# Swapping residues in a nanobody against orotidine 5'-phosphate decarboxylase

The target was orotidine 5'-phosphate decarboxylase from Actinobacillus pleuropneumoniae serotype 5b.

Target sequence: MDNKIIVALDYETEYEALSFVDQVDPSLCRVKVGKEMFTTLGTNFVKQLHERKFDVFLDLKYHDIPNTVARAVRSAADLGVWMVDLHASGGLTMMEEAKKILEPYGKDAPLLIAVTVLTSMEDLDLLQIGINASPMEQVIRLAHLAQRAGLDGVVCSPQEVEVLRTHCGKDFKLVTPGIRPEGSDVGDQRRIMTPKQAIETGSDYLVIGRPITQAQDPLSVLKSINASIR

Starting nanobody, numbered sequentially along the chain: EVQLVESGGGVVQPGGSLRLSCAASGFTIELGWMSWVRQAPGKGPEWVSSIIGRSGIELYADSVKGRFTISRDNSKNTLYLQMNSLRPEDTALYYCARDGRRRGYGRIDVSSQGTLVTVSS

Co-folded model of the target and the binder:
């Protein structure tokens, strides 16, 4: 059974991060390493996670000229990571070259995922960089571009899952952060996307941070989430 | 056809050494995640060591760190495990495997049949 939960690691020290992963079961989740942790801890941290049997999503969001991104993607593949990402806004050529450089790896290649519009960006932010489109319009445009380039999927918010599943078909991977485990937030009648709802709507992988990493019993929380999405 | 064939097992006294080999055909070991796995009598599989991609990063289980060395010869498409300072608890069937990254950790894609290593006085 494919493991759908990706735990976002967000710690200041190697000791804290490894203490957390030692509390959880690598058969119940994969882990994500972002810019801060990778900048601080480097490839040795990825090695430590691999020795503990965790698959790693190396979330560095490469964005540069095509050859530079392709070579960075190859370097990630040579680290043995499971998933790596780049910015779709780097354009079709950049994404095509990144996909092409992975061809010799065949089924050993990491999943290559594009980030479309960062969740922090709104209409005005896009306009300030010359994009006269809503976030959703730009998300759809960039997702199609990533798909045309042959990428494995995109990162998308919970609100984007249904639309992107419709536009991109059943095989394109949707990696969804911002998911909350069961339970109510402020405003119980507000739309909240639980892990189960996200999977049913079309997400392939769920990125979950603090609800797991700050839980009193992270393993128990992971077991509960996995049971809910079976 | 993808195939892994191991060799080099045998009987050795405690403190001794053995070198296992694993020849691969049908794929390129340099680009993959290659592992040694062992299974002691009456126990489940235990991961021993891996070597990863072109980087050649070597991973070891705590039980073998400092005693075992994984290596490969890419020109011969062959994986090795040098086992030093052997202990009776290292007695097991040893096999090599290719780890399928897209299927997640622990999903062995291809494995050899195994070679028996017995450490006894």

All structures and binding outcomes described here were predicted by a model rather than measured.

1. The first round combined T28P+G100N+Y105I, and the design ranked higher than the starting nanobody. The binder's framework Y105 had rested against target K53 and made a backbone hydrogen bond to target D55. Isoleucine kept both and added packing against target H50, F54 and D55, suggesting that a compact, branched side chain fitted this patch well. In CDR3, N100 brushed target K107, while P28 in CDR1 made no lasting contact. Binder R102 and R103 also gained hydrogen bonds to target P110 and R30, respectively. No single swap could be credited, and all three passed into the parent sequence, the best design so far.

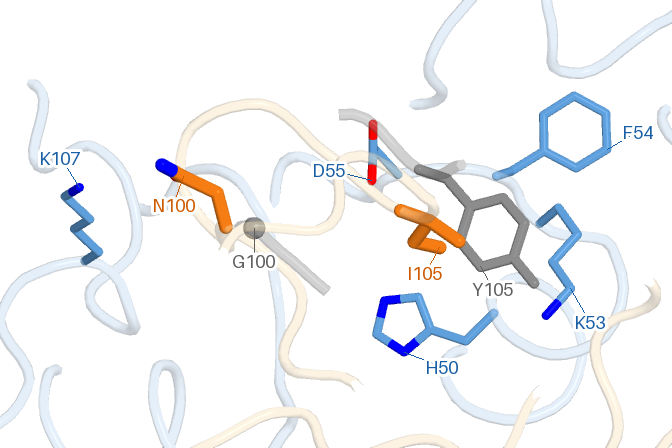
Y105I and G100N beside target H50, K53, F54, D55 and K107, with old side chains in gray, new ones in orange and target residues in blue. In every panel, a dashed line is a polar contact in that particular model; some don't hold up in repeat predictions, and the text doesn't count them.

2. With L31F+G53R+D109G, the design ranked about level with the parent sequence. Phenylalanine lay against target P104 and Y105, as leucine had. In CDR2, G53 had only grazed target D78, whereas arginine packed against target D78 and Y105 and hydrogen-bonded to the backbone of target A77 and D108. Removing binder D109 cost a salt bridge to target K107. Gains and losses may have cancelled, and the swaps were not kept.

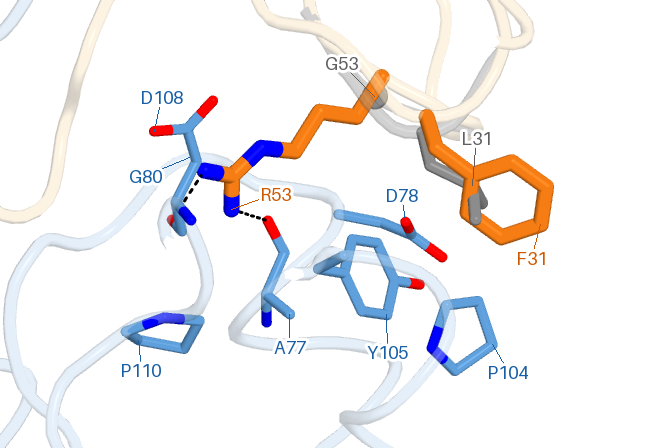
G53R and L31F with target A77, D78, G80, P104, Y105, D108 and P110.

3. R98Y+D99N+R101W made the nanobody far less likely to bind, by the model. Binder R98 and D99 had touched the target only lightly, but R101 had formed a salt bridge with target D55 and hydrogen bonds to the backbone of target G80 and K107. Tryptophan cannot supply that positive charge, which made R101W the main suspect among these CDR3 swaps. The model could not place the variant reliably, so its contacts were unknown, and the parent sequence stood.

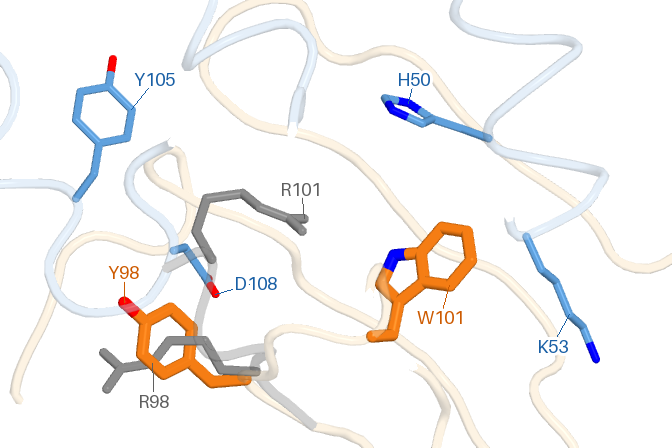
R101W and R98Y with target H50, K53, Y105 and D108, the old binder overlaid on the new pose.

4. A single CDR2 swap, E58Q, ranked slightly higher. Glutamate had been in marginal contact with target K47 and E51, and glutamine stayed near K47 alone. Removing a negative charge near target E51 may have helped, but binder K65 lost its salt bridge to that same residue, so the contacts did not clearly explain the small gain. E58Q joined the parent sequence.

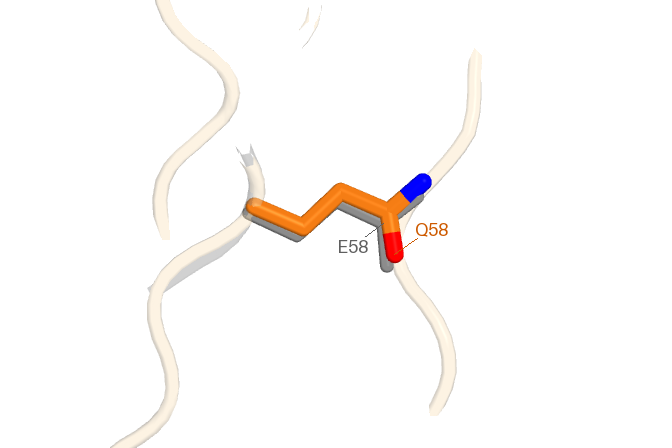
E58Q, with no target residue near enough to be drawn.

5. G32A+G53S+I105F left the ranking essentially unchanged. Alanine skimmed target D108 as glycine had, and serine settled against target D78. Phenylalanine kept the contact with target K53 and the backbone bond to target D55, but gave up isoleucine's packing against H50 and D55. A small side chain at binder position 53 and a ring at 105 thus seemed tolerable in this combination. None of the swaps was carried forward.

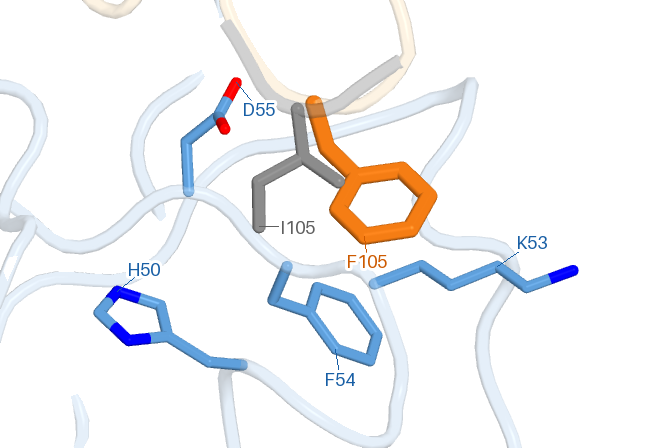
I105F with target H50, K53, F54 and D55.

6. The next round tried I52F+N100R+I105G, which ranked far lower. Binder I52 had sat loosely beside target H50, D78, L79 and G80, where phenylalanine might have been too bulky. N100 had leaned on target K107, which could repel an arginine, and glycine removed the side chain that had covered target H50, K53 and D55. With no dependable structure for the variant, these remained possibilities only, and it was dropped.

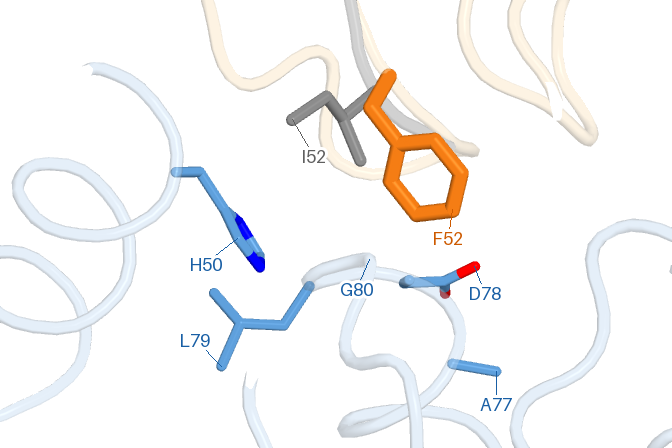
I52F with target H50, A77, D78, L79 and G80.

7. G53H on its own ranked far below the parent sequence. Where glycine had just reached target D78, histidine pressed against target Y105 and D108, and binder L31 lost its hold on target P104 and Y105. The rigid ring probably displaced CDR1 from that patch. Size alone seemed an unlikely cause, since the long but flexible arginine had been tolerated in round 2. Glycine stayed.

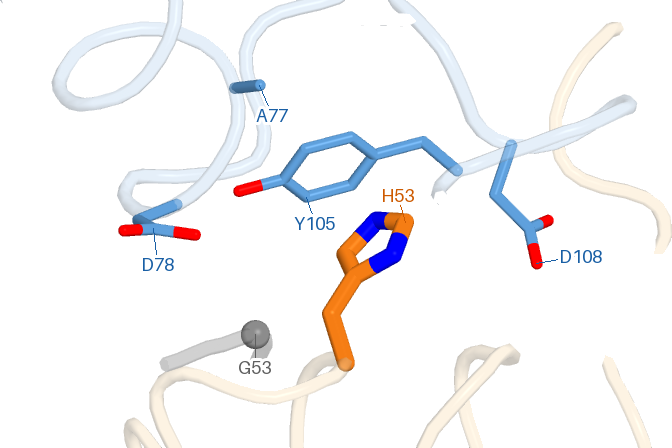
G53H with target A77, D78, Y105 and D108.

8. The model judged G53Y+Q58Y+R103W far less likely to bind. Binder Y53 lay against target D78, G80 and Y105, and binder L31 again came away from target P104 and Y105, supporting the idea that a ring at 53 intrudes. Binder Y58 gained a backbone hydrogen bond to target K47, while W103 lost the one R103 had made to target R30. The swaps' separate effects could not be resolved, and all were discarded.

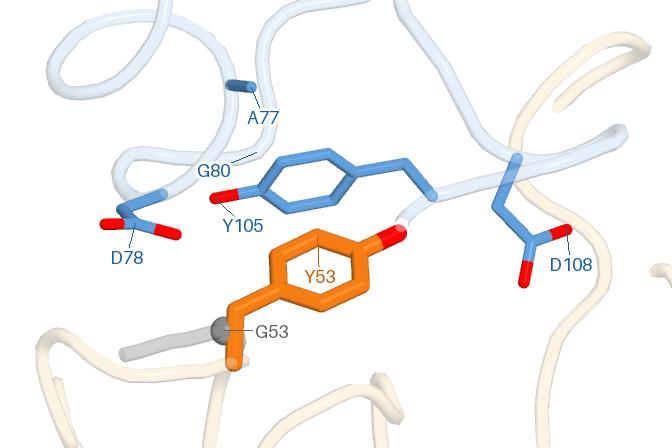
G53Y with target A77, D78, G80, Y105 and D108.

9. I52S+R101W+I105K ranked far lower, and the model found no trustworthy arrangement for the complex. As in round 3, the arginine that had paired with target D55 was gone. Lysine also put a positive charge where isoleucine had packed against target K53, and serine shortened a side chain near target L79. Any of these could have contributed, and the parent sequence was retained.

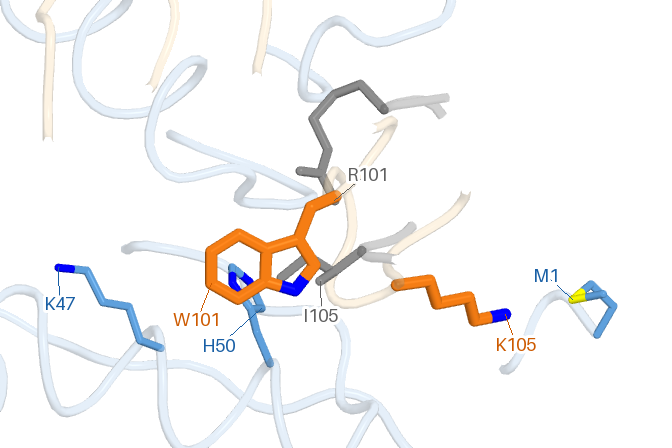
R101W and I105K with target M1, K47 and H50, the old binder superimposed on the new pose.

10. The framework swap R107G sent the design far down the ranking. Arginine had hydrogen-bonded to the backbone of target M1, whereas glycine made no persistent contact. The losses spread into CDR3, where R101 stopped packing against target G80 and R102 lost hydrogen bonds to target W82 and P110. This suggested that R107 also helped to position the loop, which a flexible glycine could not do. Arginine was kept.

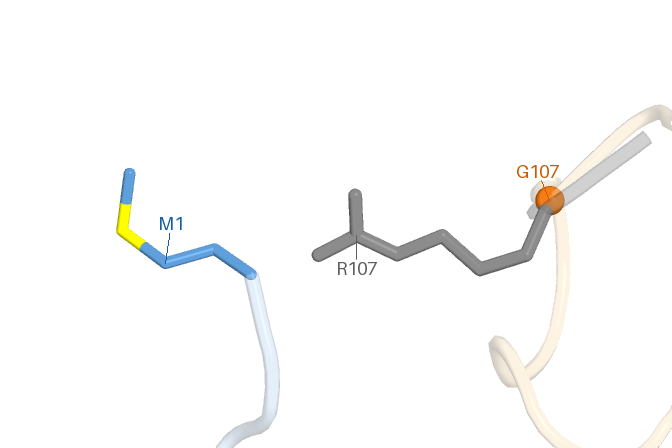
R107G with target M1.

11. With S55H in CDR2, the nanobody was more likely to bind, by the model. Serine's hydrogen bond to the backbone of target D78 disappeared, and histidine only grazed that residue. The gains lay nearby: binder W47 met target E51, binder I57 packed against target L79, and the backbone of binder Q58 bonded to target K47. Histidine may therefore have helped indirectly, by changing how CDR2 sat against the target's helices. S55H entered the parent sequence.

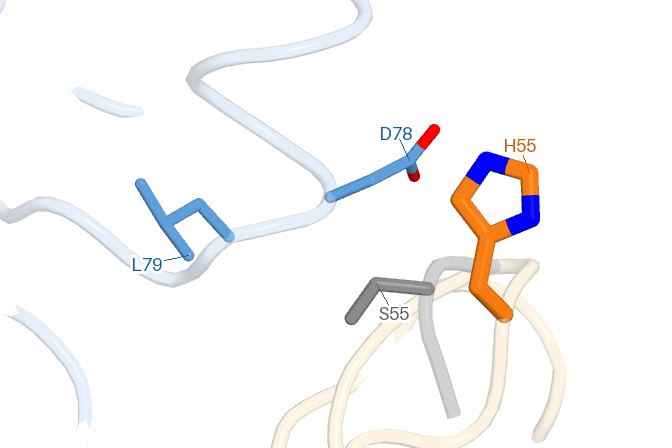
S55H with target D78 and L79.

12. W33F+I52F+I105S ranked far lower than the new parent sequence. Binder W33 had packed against target H50 and G80, but the smaller phenylalanine held no stable contact. Serine gave up isoleucine's contacts with target H50, K53 and D55. Although binder F52 pressed on target D78, L79 and G80, the nanobody shifted, bringing its R101 near the likewise positive target K53. Losing packing around target H50 plausibly let it slide. The swaps were set aside.

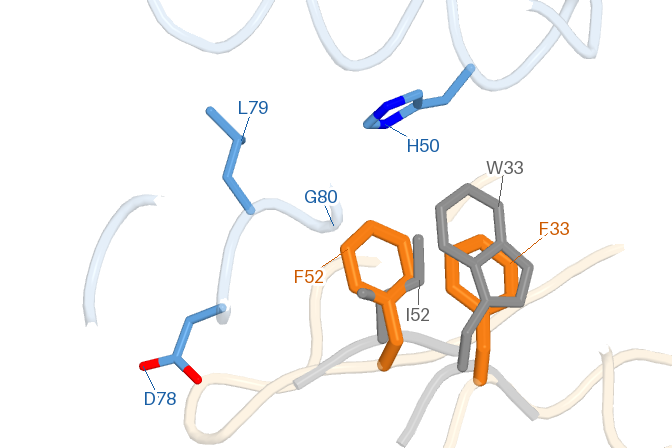
I52F and W33F with target H50, D78, L79 and G80.

13. Binding was far less likely, by the model, after G104Y. Glycine had sat lightly beside target R30, D55 and W82, whereas tyrosine lay against target M1 and D2. Binder R101 lost its packing on target G80 and D108 and its backbone bond to target K107, while binder R103 came near that lysine's positive charge. There was probably no room for a ring without rearranging CDR3, and G104 remained.

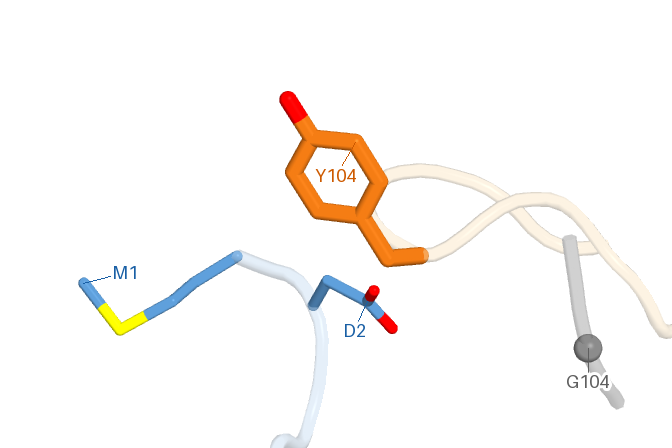
G104Y with target M1 and D2, the old binder overlaid on the new pose.

14. N100S ranked lower. Asparagine had only brushed target K107, while serine packed against it and made backbone hydrogen bonds to target D108. However, binder R98 lost its salt bridge to target D108, and binder R101 lost its packing on target G80 and its backbone bond to target K107. The new bonds may have come at the expense of the loop's wider fit, though the contacts did not settle this. The swap was not adopted.

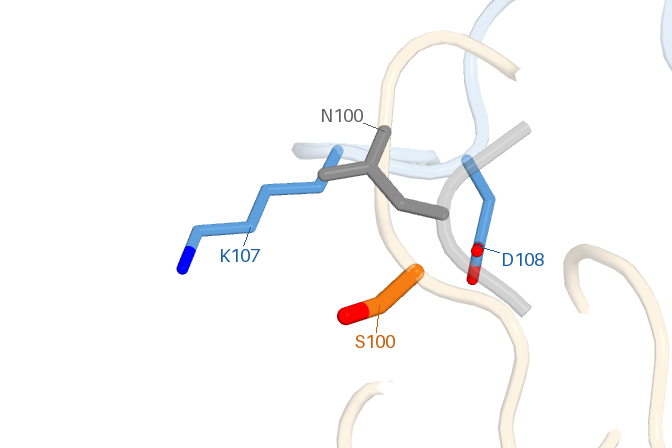
N100S with target K107 and D108.

15. The charge reversal D99R ranked about the same as the parent sequence. Both side chains made only glancing contact with target D108, so charge here seemed to matter little. Binder R101 gained contacts with target A77, V81 and W82. Its backbone bond to target K107 was lost, as was binder R98's salt bridge, suggesting that those losses alone had not decided round 14. The parent sequence was left unchanged.

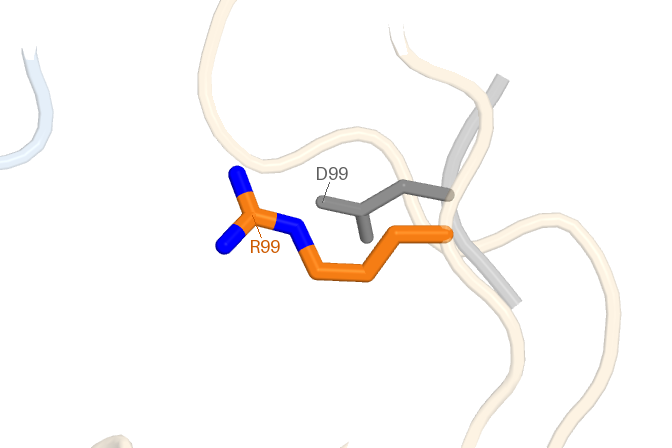
D99R, with no target residue near enough to be drawn.

The best design came from round 11 and carried T28P+S55H+E58Q+G100N+Y105I. It ranked far higher than the starting nanobody, and its interface was predicted with confidence.

Final sequence: EVQLVESGGGVVQPGGSLRLSCAASGFPIELGWMSWVRQAPGKGPEWVSSIIGRHGIQLYADSVKGRFTISRDNSKNTLYLQMNSLRPEDTALYYCARDNRRRGIGRIDVSSQGTLVTVSS

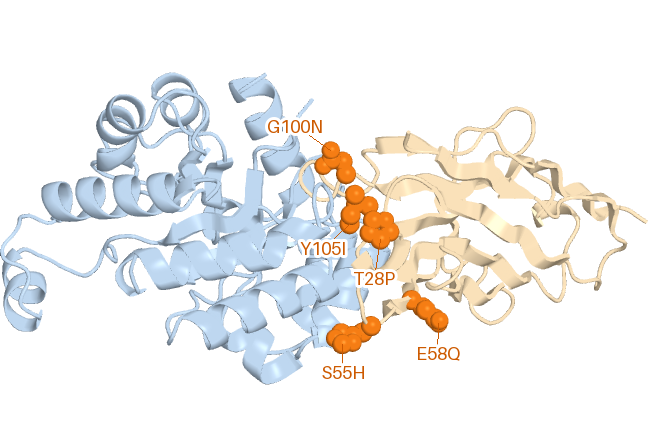
The whole final complex, with the target in pale blue, the binder in pale orange and the side chains that differ from the start as orange spheres.

For this target, the predictions favored arginines in and just after CDR3. Binder R98, R101 and R102 paired with target D108, D55 and D152, respectively, while R103 bonded through its backbone to target R30 and R107 reached the backbone of target M1. Of these, only R107 was swapped alone. Around target H50, the favored designs used hydrophobic or aromatic side chains, namely binder W33, W47, L59 and I105, and binder L31 covered target P104 and Y105. In CDR2, R54 paired with target D78, and the model preferred histidine to serine at 55 and, slightly, glutamine to glutamate at 58. At binder position 100, it preferred asparagine to serine.

The predictions argued against rings at binder positions 53 and 104 and against glycine at 107. Less certainly, because they appeared only in combinations, they disfavored tryptophan at 101, phenylalanine at 52, and glycine, serine or lysine at 105. Across the rounds, a new contact at the swapped residue was a poor guide unless the rest of the interface held its place.